# Substitutions in a nanobody against a snaclec 5-like protein

The target is snaclec 5-like, from Euacanthomorphacea.

Target sequence: MNDSAPPLILIRENKTWAEALDYCRENYNDLVSVYDRHIQGWAAEKAKLADSPYVWLGIRYTCTMGFWFWVGGQQPCYENWAQGKGTGDCEMSGAMERAGDSQWFSLSDAQRLNFICSNNTNVD

Starting nanobody, numbered sequentially along the chain: QVQLQESGGGTVQPGGSLKLSCSAAPERTYRIEDFGWFRQAPGQEREFVAGIIVVIGVTYYADSVKGRFTISRDNAMNAVYLQMNSVKAEDTAVYYCAAVEYGRGDLKPENVSYWGQGTQVTVSS

Predicted structure:
Amino acid sequence: MNDSAPPLILIRENKTWAEALDYCRENYNDLVSVYDRHIQGWAAEKAKLADSPYVWLGIRYTCTMGFWFWVGGQQPCYENWAQGKGTGDCEMSGAMERAGDSQWFSLSDAQRLNFICSNNTNVD
Amino acid sequence: QVQLQESGGGTVQPGGSLKLSCSAAPERTYRIEDFGWFRQAPGQEREFVAGIIVVIGVTYYADSVKGRFTISRDNAMNAVYLQMNSVKAEDTAVYYCAAVEYGRGDLKPENVSYWGQGTQVTVSS
């Protein structure tokens, strides 16, 4: 076990994005924020074990303001969208593909997918 | 279940200031994506006034109130405020606090998950 590994937990239950967010916030800390390359690597390893073709991430599009944000509040400097797949629209959130290069896709909130929770309090 | 309760309404002179408050019951407020304020004058539809994206603190306003009203939030108190400056007669209305849960859409009346009871603001000489 690597002591520097983030406490990411794959939940192998299919939930809408909002239900996944509720689950992570009730049982852990939050839906995972993939704000750098290191977290991307750990999240990708968890995603490979999923039962769904994608896993929900804690990235969400605000239709009102027209940009993506992490629900954990981290700055969205790092991106790993599949080419042309980060187009935002109302009621869309980001998910990581289980297969391939573990890139992110903008998907309808209503899809029921596995998801990754973070158990990191992110206390600065 | 989120419960919203407004306070701070009253009578104010044109050009004056008034601050509205909205307290949210602390239970399950983590489900709230946006808080906001709407208002309704007699015989009119509820109209958007101001909103805030809870997690990142980004604020947005109806054109009619930009530069005069400020929405803010106290994270520790689960409270949302509307500072109304340079008020005008057309600001007379019942003001409603509103909350939208994640997955419901943007801050529009049809998407609002929870409404407060409303507080009257009257702008008169």

All structures and binding effects here come from computation, with none measured by experiment.

## Mutant 1: Y102R

Arginine replaces Tyr102 in the binder's CDR3, which rests against target Trp17, Leu21, Arg60 and Val71. The substitution is predicted to diminish binding greatly, so the starting design remains the current lead.

No reliable bound arrangement emerges. A positive charge probably suits this mostly hydrophobic patch poorly, especially beside the target's own Arg60.

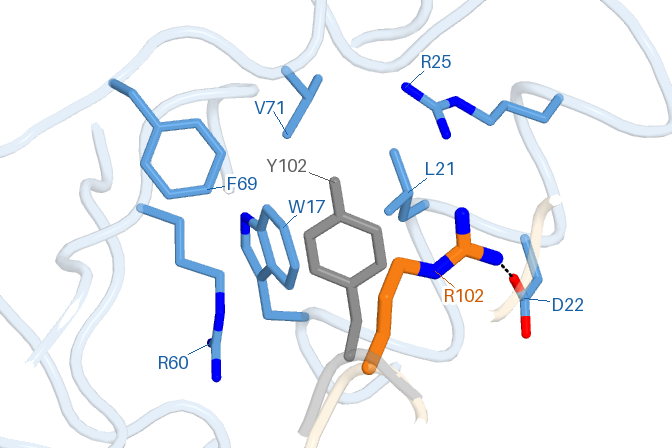
Y102R, with the old side chain gray, the new one orange, and target residues including Trp17, Leu21, Arg60 and Val71 blue. Only one of the repeated predictions is pictured each time, with dashes for its possible hydrogen bonds; the description keeps to bonds found in a majority of the models.

## Mutant 2: V58L and Y102W

Val58 in CDR2, which touches target Met65, becomes leucine, while Tyr102, on the patch around target Trp17 and Leu21, becomes tryptophan. The pair comes out far behind in the prediction and is dropped.

The binder cannot be placed with confidence. Both side chains stay hydrophobic but grow, so crowding at either site is plausible.

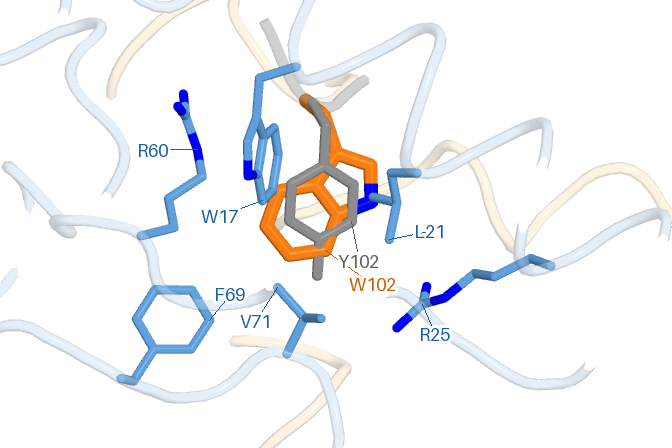
Y102W beside target Trp17, Leu21, Arg60 and Val71.

## Mutant 3: I53L

Ile53 in CDR2, lying against target Thr62 and Met65, becomes leucine. Predicted binding is stronger, and this mutant becomes the current lead.

Leu53 keeps target Thr62 and exchanges Met65 for Phe67 and Phe69, while binder Ile56 loses its contact with Phe69. Leucine is the same size as isoleucine but branches farther from the backbone, which may help it meet the aromatic rings.

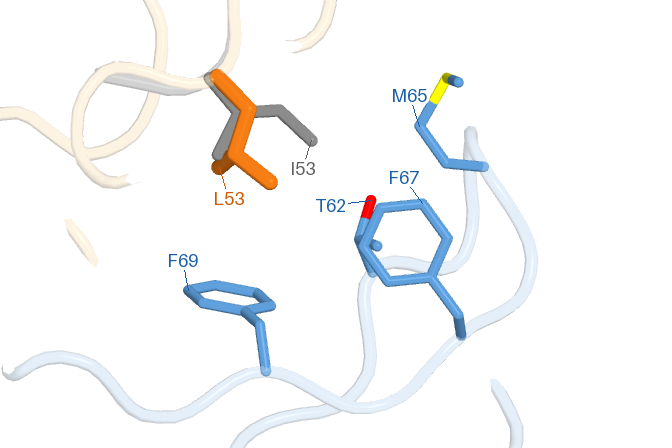
I53L with target Thr62, Met65, Phe67 and Phe69.

## Mutant 4: L53P, Y60G and Y102F

Proline replaces Leu53, which touches target Thr62, Phe67 and Phe69. Glycine replaces CDR2 Tyr60, which covers target Thr64 and Met65, and Tyr102 on the target's Trp17 patch becomes phenylalanine. Predicted binding is far weaker, and the current lead stands.

No dependable pose is found. Proline may distort CDR2, glycine removes a packing surface, and phenylalanine lacks tyrosine's hydroxyl, but their effects cannot be separated.

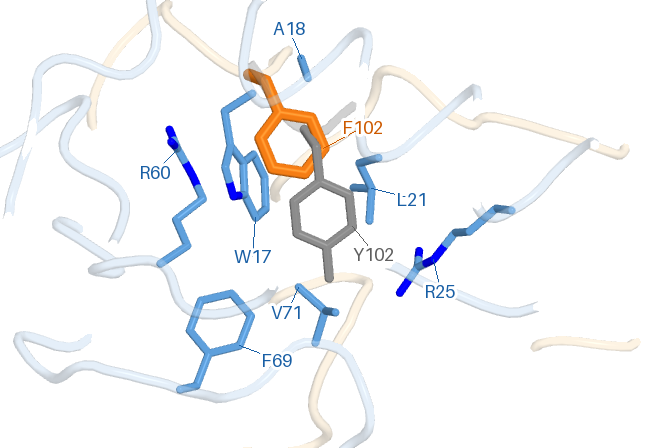
Y102F near target Trp17, Leu21, Arg25 and Arg60.

## Mutant 5: R31M and Y102S

Arg31 in CDR1, salt-bridged to target Asp22 and Glu26, becomes methionine. Tyr102, against target Trp17, Leu21, Arg60 and Val71, becomes serine. Together they are predicted to diminish binding sharply, and neither is kept.

Met31 touches target Leu21 and Asp22 without any charge pairing, and Ser102 only grazes target Trp17, Ala18 and Leu21. Among other shifts, binder Arg28 picks up a salt bridge to Asp22. That apparently cannot offset the combined loss of the ring and Arg31's bridges.

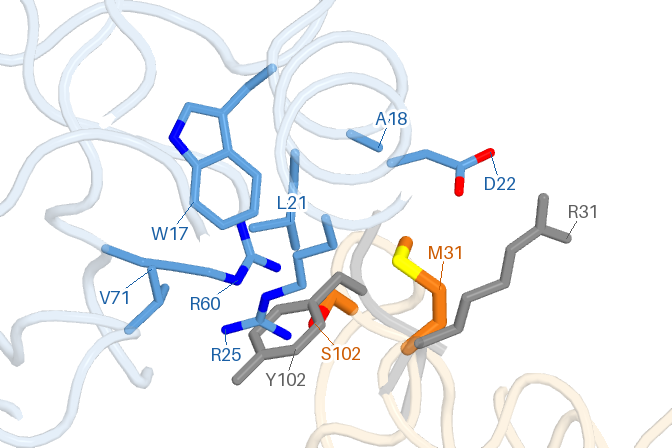
Y102S and R31M with target Trp17, Ala18, Leu21 and Asp22.

## Mutant 6: I56L and L107F

Ile56 in CDR2, touching target Phe67, becomes leucine. Leu107 in CDR3, which has no lasting target contact, becomes phenylalanine. This mutant comes out ahead in the prediction, and both substitutions join I53L in the current lead.

Leu56 reaches target Phe67, Phe69 and Gly73. Phe107 makes a backbone hydrogen bond with target Thr64, which binder Asp106 now also touches, and Leu53 trades target Thr62 for Met65. Fuller coverage of the target's phenylalanines, a better seated CDR3, or both could explain the gain.

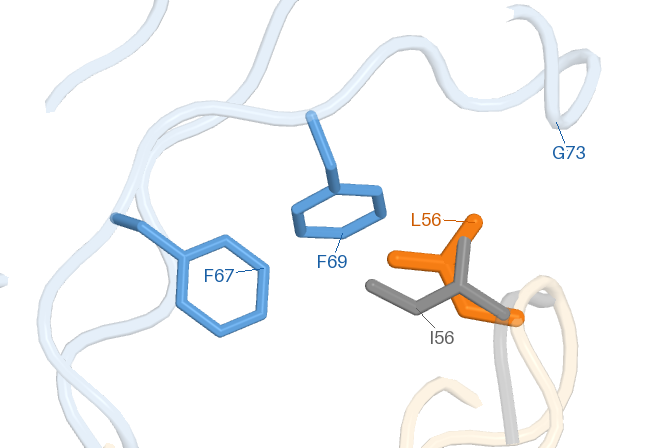
I56L beside target Phe67, Phe69 and Gly73.

## Mutant 7: V54P, G105N and N111D

Val54 in CDR2 becomes proline, while Gly105 and Asn111 in CDR3 become asparagine and aspartate. None of the old residues touches the target consistently. Predicted binding is weaker, so mutant 6 remains the current lead.

Pro54 and Asp111 stay off the interface. Asn105 hydrogen-bonds to target Arg60, touches Cys63, Cys90 and Glu91, and makes a backbone hydrogen bond with Thr64. Binder Arg104 gains a backbone hydrogen bond with target Arg60. However, binder Asp106 and Phe107 lose their links to Thr64, and Leu53 leaves target Phe67. The new contacts may be displacing more useful ones.

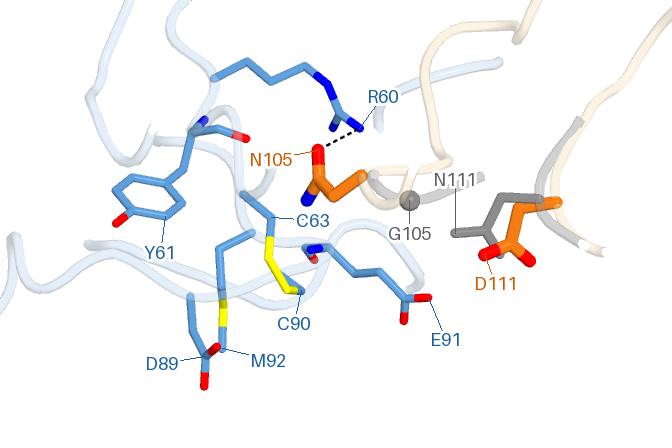
G105N and N111D, with target Arg60, Cys63, Cys90 and Glu91.

## Mutant 8: V54P, G105N and D106L

V54P and G105N recur at positions lacking steady contacts, now with leucine replacing CDR3 Asp106, which lies against target Cys63 and Thr64. The combination is predicted to boost binding and becomes the current lead.

Pro54 still has no regular partner, Asn105 touches target Cys63, and Leu106 forms a backbone hydrogen bond with target Thr64. In CDR1, Glu33 swaps its salt bridge with target Arg60 for a hydrogen bond to Thr62, and Arg31 reaches target Ala18. Binder Leu53 and Val58 leave target Met65.

Removing a charge at position 106 may make this loop easier to bury. That is tentative, since this mutant also differs from mutant 7 in lacking N111D.

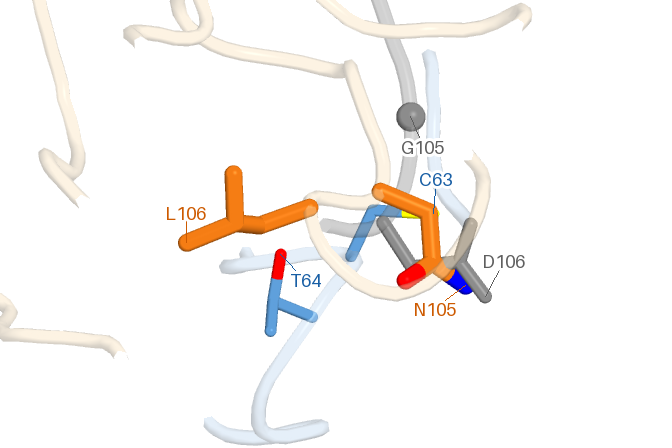
D106L and G105N near target Cys63 and Thr64, with the old binder overlaid on the new pose.

## Mutant 9: Y30L and L56I

Leucine replaces CDR1 Tyr30, which lies along target Asp22, Arg25 and Glu26, with a hydrogen bond to Glu26 and a backbone one with Arg25. Leu56, on target Phe67, Phe69 and Gly73, reverts to isoleucine. Predicted binding is essentially unchanged, and the current lead is retained.

Ile56 keeps the same partners. Leu30 has no stable contact, and Tyr102 loses a hydrogen bond to target Arg25. Binder Arg28 moves against Arg25 and makes a backbone hydrogen bond, which may compensate despite bringing like charges together.

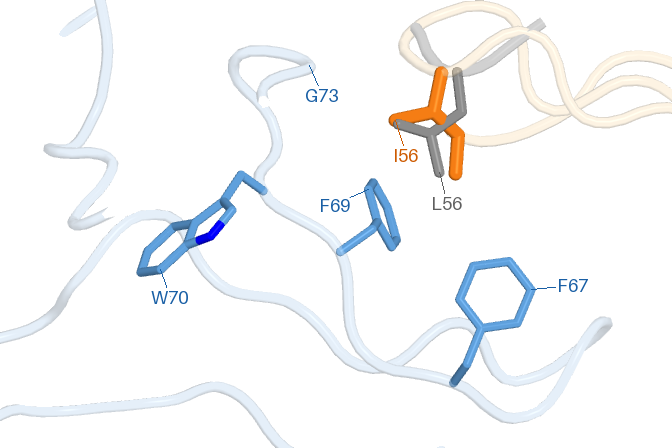
L56I with target Phe67, Phe69, Trp70 and Gly73.

## Mutant 10: E33N

Glu33 in CDR1, which hydrogen-bonds to target Thr62 and touches Phe69, becomes asparagine. The mutant falls far behind in the prediction and is discarded.

Asn33 only brushes target Arg60, Thr62 and Phe69, and binder Arg104 loses its backbone hydrogen bond with target Thr64. Asparagine is probably too short to stand in for glutamate. The negative charge near target Arg60 may also matter, even without a steady salt bridge.

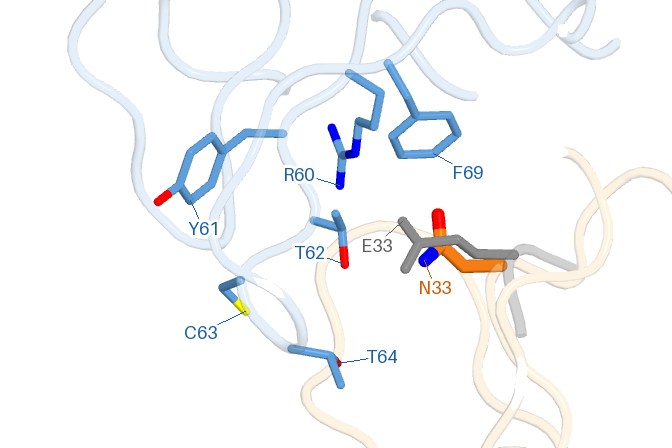
E33N among target Arg60, Thr62, Thr64 and Phe69.

## Mutant 11: Y102I and N105L

Isoleucine replaces Tyr102, which now touches target Trp17, Leu21, Arg60, Phe69 and Val71 and hydrogen-bonds to Arg25. Leucine replaces Asn105, next to target Cys63. Predicted binding is much weaker, leaving the current lead in place.

The complex has no trustworthy pose. Isoleucine offers neither tyrosine's flat surface nor its hydroxyl, a likely cost, although N105L may contribute.

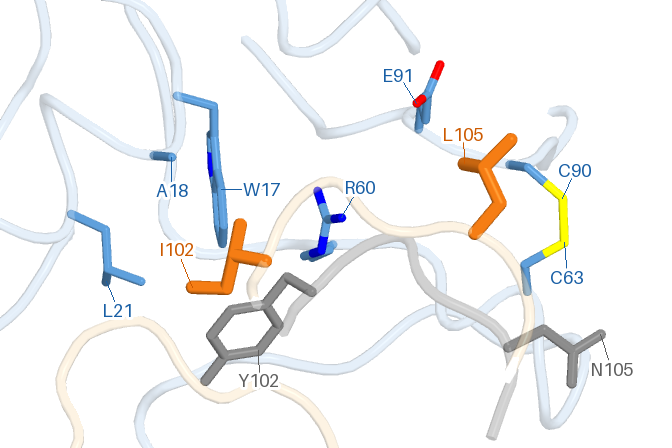
Y102I and N105L with target Trp17, Leu21, Arg60 and Cys63.

## Mutant 12: Y30S, L56F and Y102P

Tyr30, along target Asp22, Arg25 and Glu26, becomes serine. Leu56, on target Phe67, Phe69 and Gly73, becomes phenylalanine, and Tyr102, on the target's Trp17 patch, becomes proline. The set is predicted to diminish binding severely and is not carried forward.

The binder's placement is too uncertain to read contacts. Losing Tyr102 is a plausible cause given the earlier mutants, and proline could also bend CDR3, but the other substitutions may share responsibility.

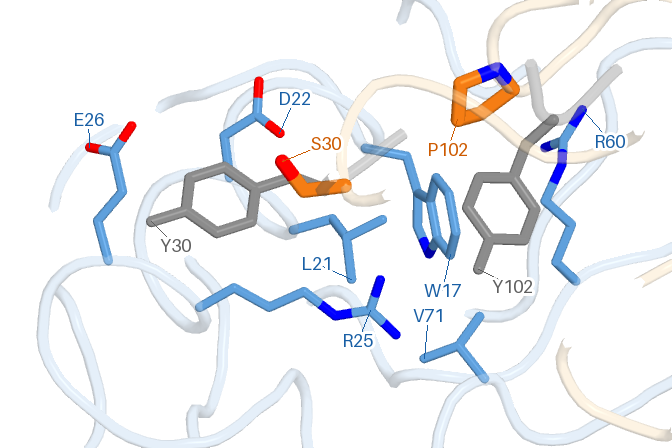
Y102P and Y30S near target Trp17, Leu21, Arg25 and Glu26.

## Mutant 13: Y60L

Binder Tyr60, resting on target Thr64 and Met65, becomes leucine. It comes out behind the current lead in the prediction, so tyrosine stays.

Leu60 touches the same residues. Binder Asp34 gains a hydrogen bond to target Thr64, and Leu53 and Val58 return to target Met65. These contacts do not explain the loss, though a broad ring may cover this loop better.

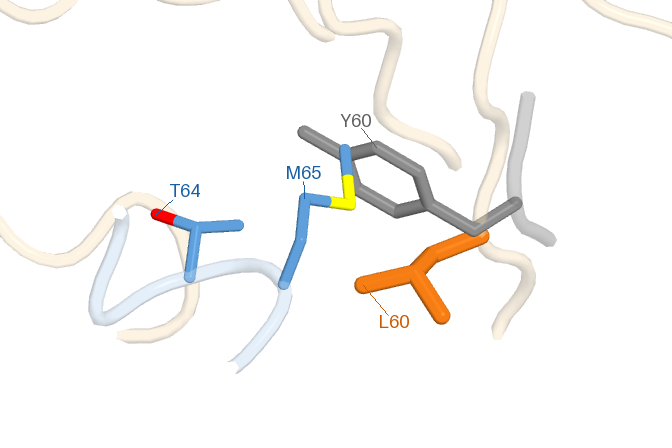
Y60L beside target Thr64 and Met65.

## Mutant 14: L53Q

Glutamine replaces Leu53, which sits against target Phe67 and Phe69. Binding is far weaker in the prediction, and leucine is kept.

Gln53 makes only glancing contact with Phe69. Binder Leu56 also loses that ring, and Tyr102 loses its hydrogen bond to target Arg25. A polar amide is probably costly to bury on this aromatic surface, and the disturbance appears to spread.

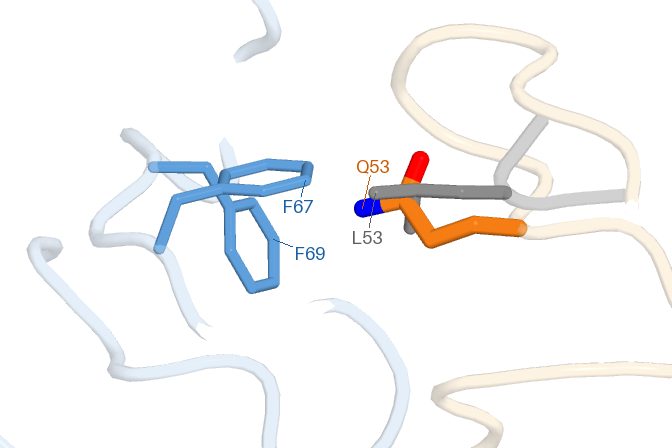
L53Q with target Phe67 and Phe69.

## Mutant 15: F35Y

Phe35 in CDR1, with no persistent target contact, becomes tyrosine. The mutant comes out about level in the prediction and is not adopted.

Tyr35 also stays clear of the target, so its added hydroxyl presumably has little influence on the interface.

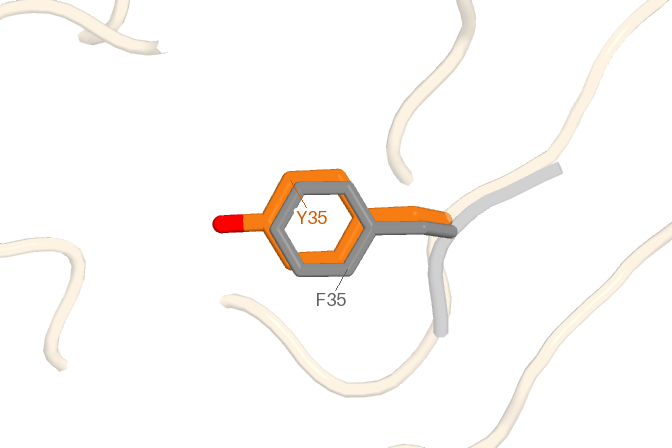
F35Y, with no target residue near enough to be drawn.

## Mutant 16: R104S

Arg104 in CDR3, which makes a backbone hydrogen bond with target Thr64, becomes serine. This is predicted to diminish binding greatly, and the current lead holds.

Ser104 merely skims target Cys63 and Thr64, and the hydrogen bond is gone. The arginine side chain may support the loop shape that permits this bond, though the contacts alone hardly explain so large an effect.

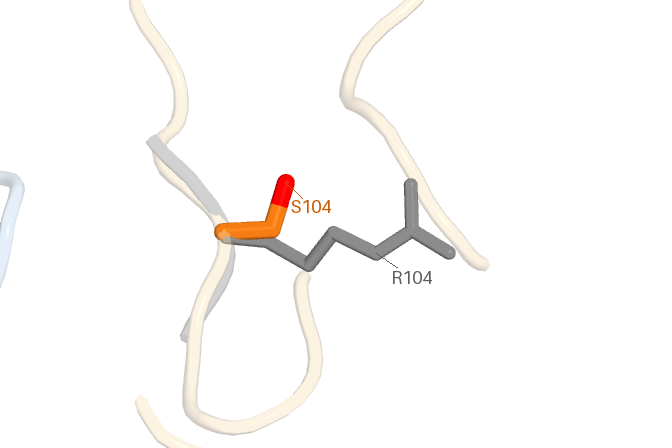
R104S, with no target residue within drawing range.

## The final design and what the predictions favor

Mutant 8 is the best design overall, carrying I53L, V54P, I56L, G105N, D106L and L107F. Its predicted binding is far stronger than the starting nanobody's, and its interface is modelled with confidence.

Final sequence: QVQLQESGGGTVQPGGSLKLSCSAAPERTYRIEDFGWFRQAPGQEREFVAGILPVLGVTYYADSVKGRFTISRDNAMNAVYLQMNSVKAEDTAVYYCAAVEYGRNLFKPENVSYWGQGTQVTVSS

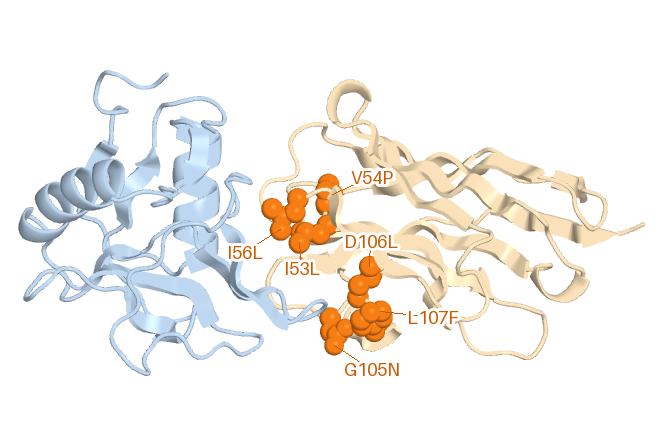
The whole final complex, with the target pale blue, the binder pale orange, and side chains that differ from the start as orange spheres.

The predictions favor tyrosine at binder position 102, spanning target Trp17, Leu21, Arg60, Phe69 and Val71 and hydrogen-bonding to Arg25. Every mutant that replaces it falls far behind, although only Y102R tests the position alone.

In CDR2, they favor aliphatic side chains against target Phe67 and Phe69: leucine at 53, and apparently either leucine or isoleucine at 56. At binder position 60, tyrosine is preferred to leucine over target Thr64 and Met65.

In CDR1, they favor glutamate at 33, reaching target Thr62. Arg31 pairs with target Asp22, though its contribution is not isolated, and Tyr30 appears replaceable. CDR3 residues 104 to 107 fare best lying along target Cys63 and Thr64 with backbone hydrogen bonds, with arginine at 104 and possibly an uncharged residue at 106.

The predictions argue against replacing Tyr102, putting a polar side chain at 53, or shortening Glu33 or Arg104. They also give reason to distrust added contacts that come at the expense of the existing ones with target Thr64, Phe67 and Phe69.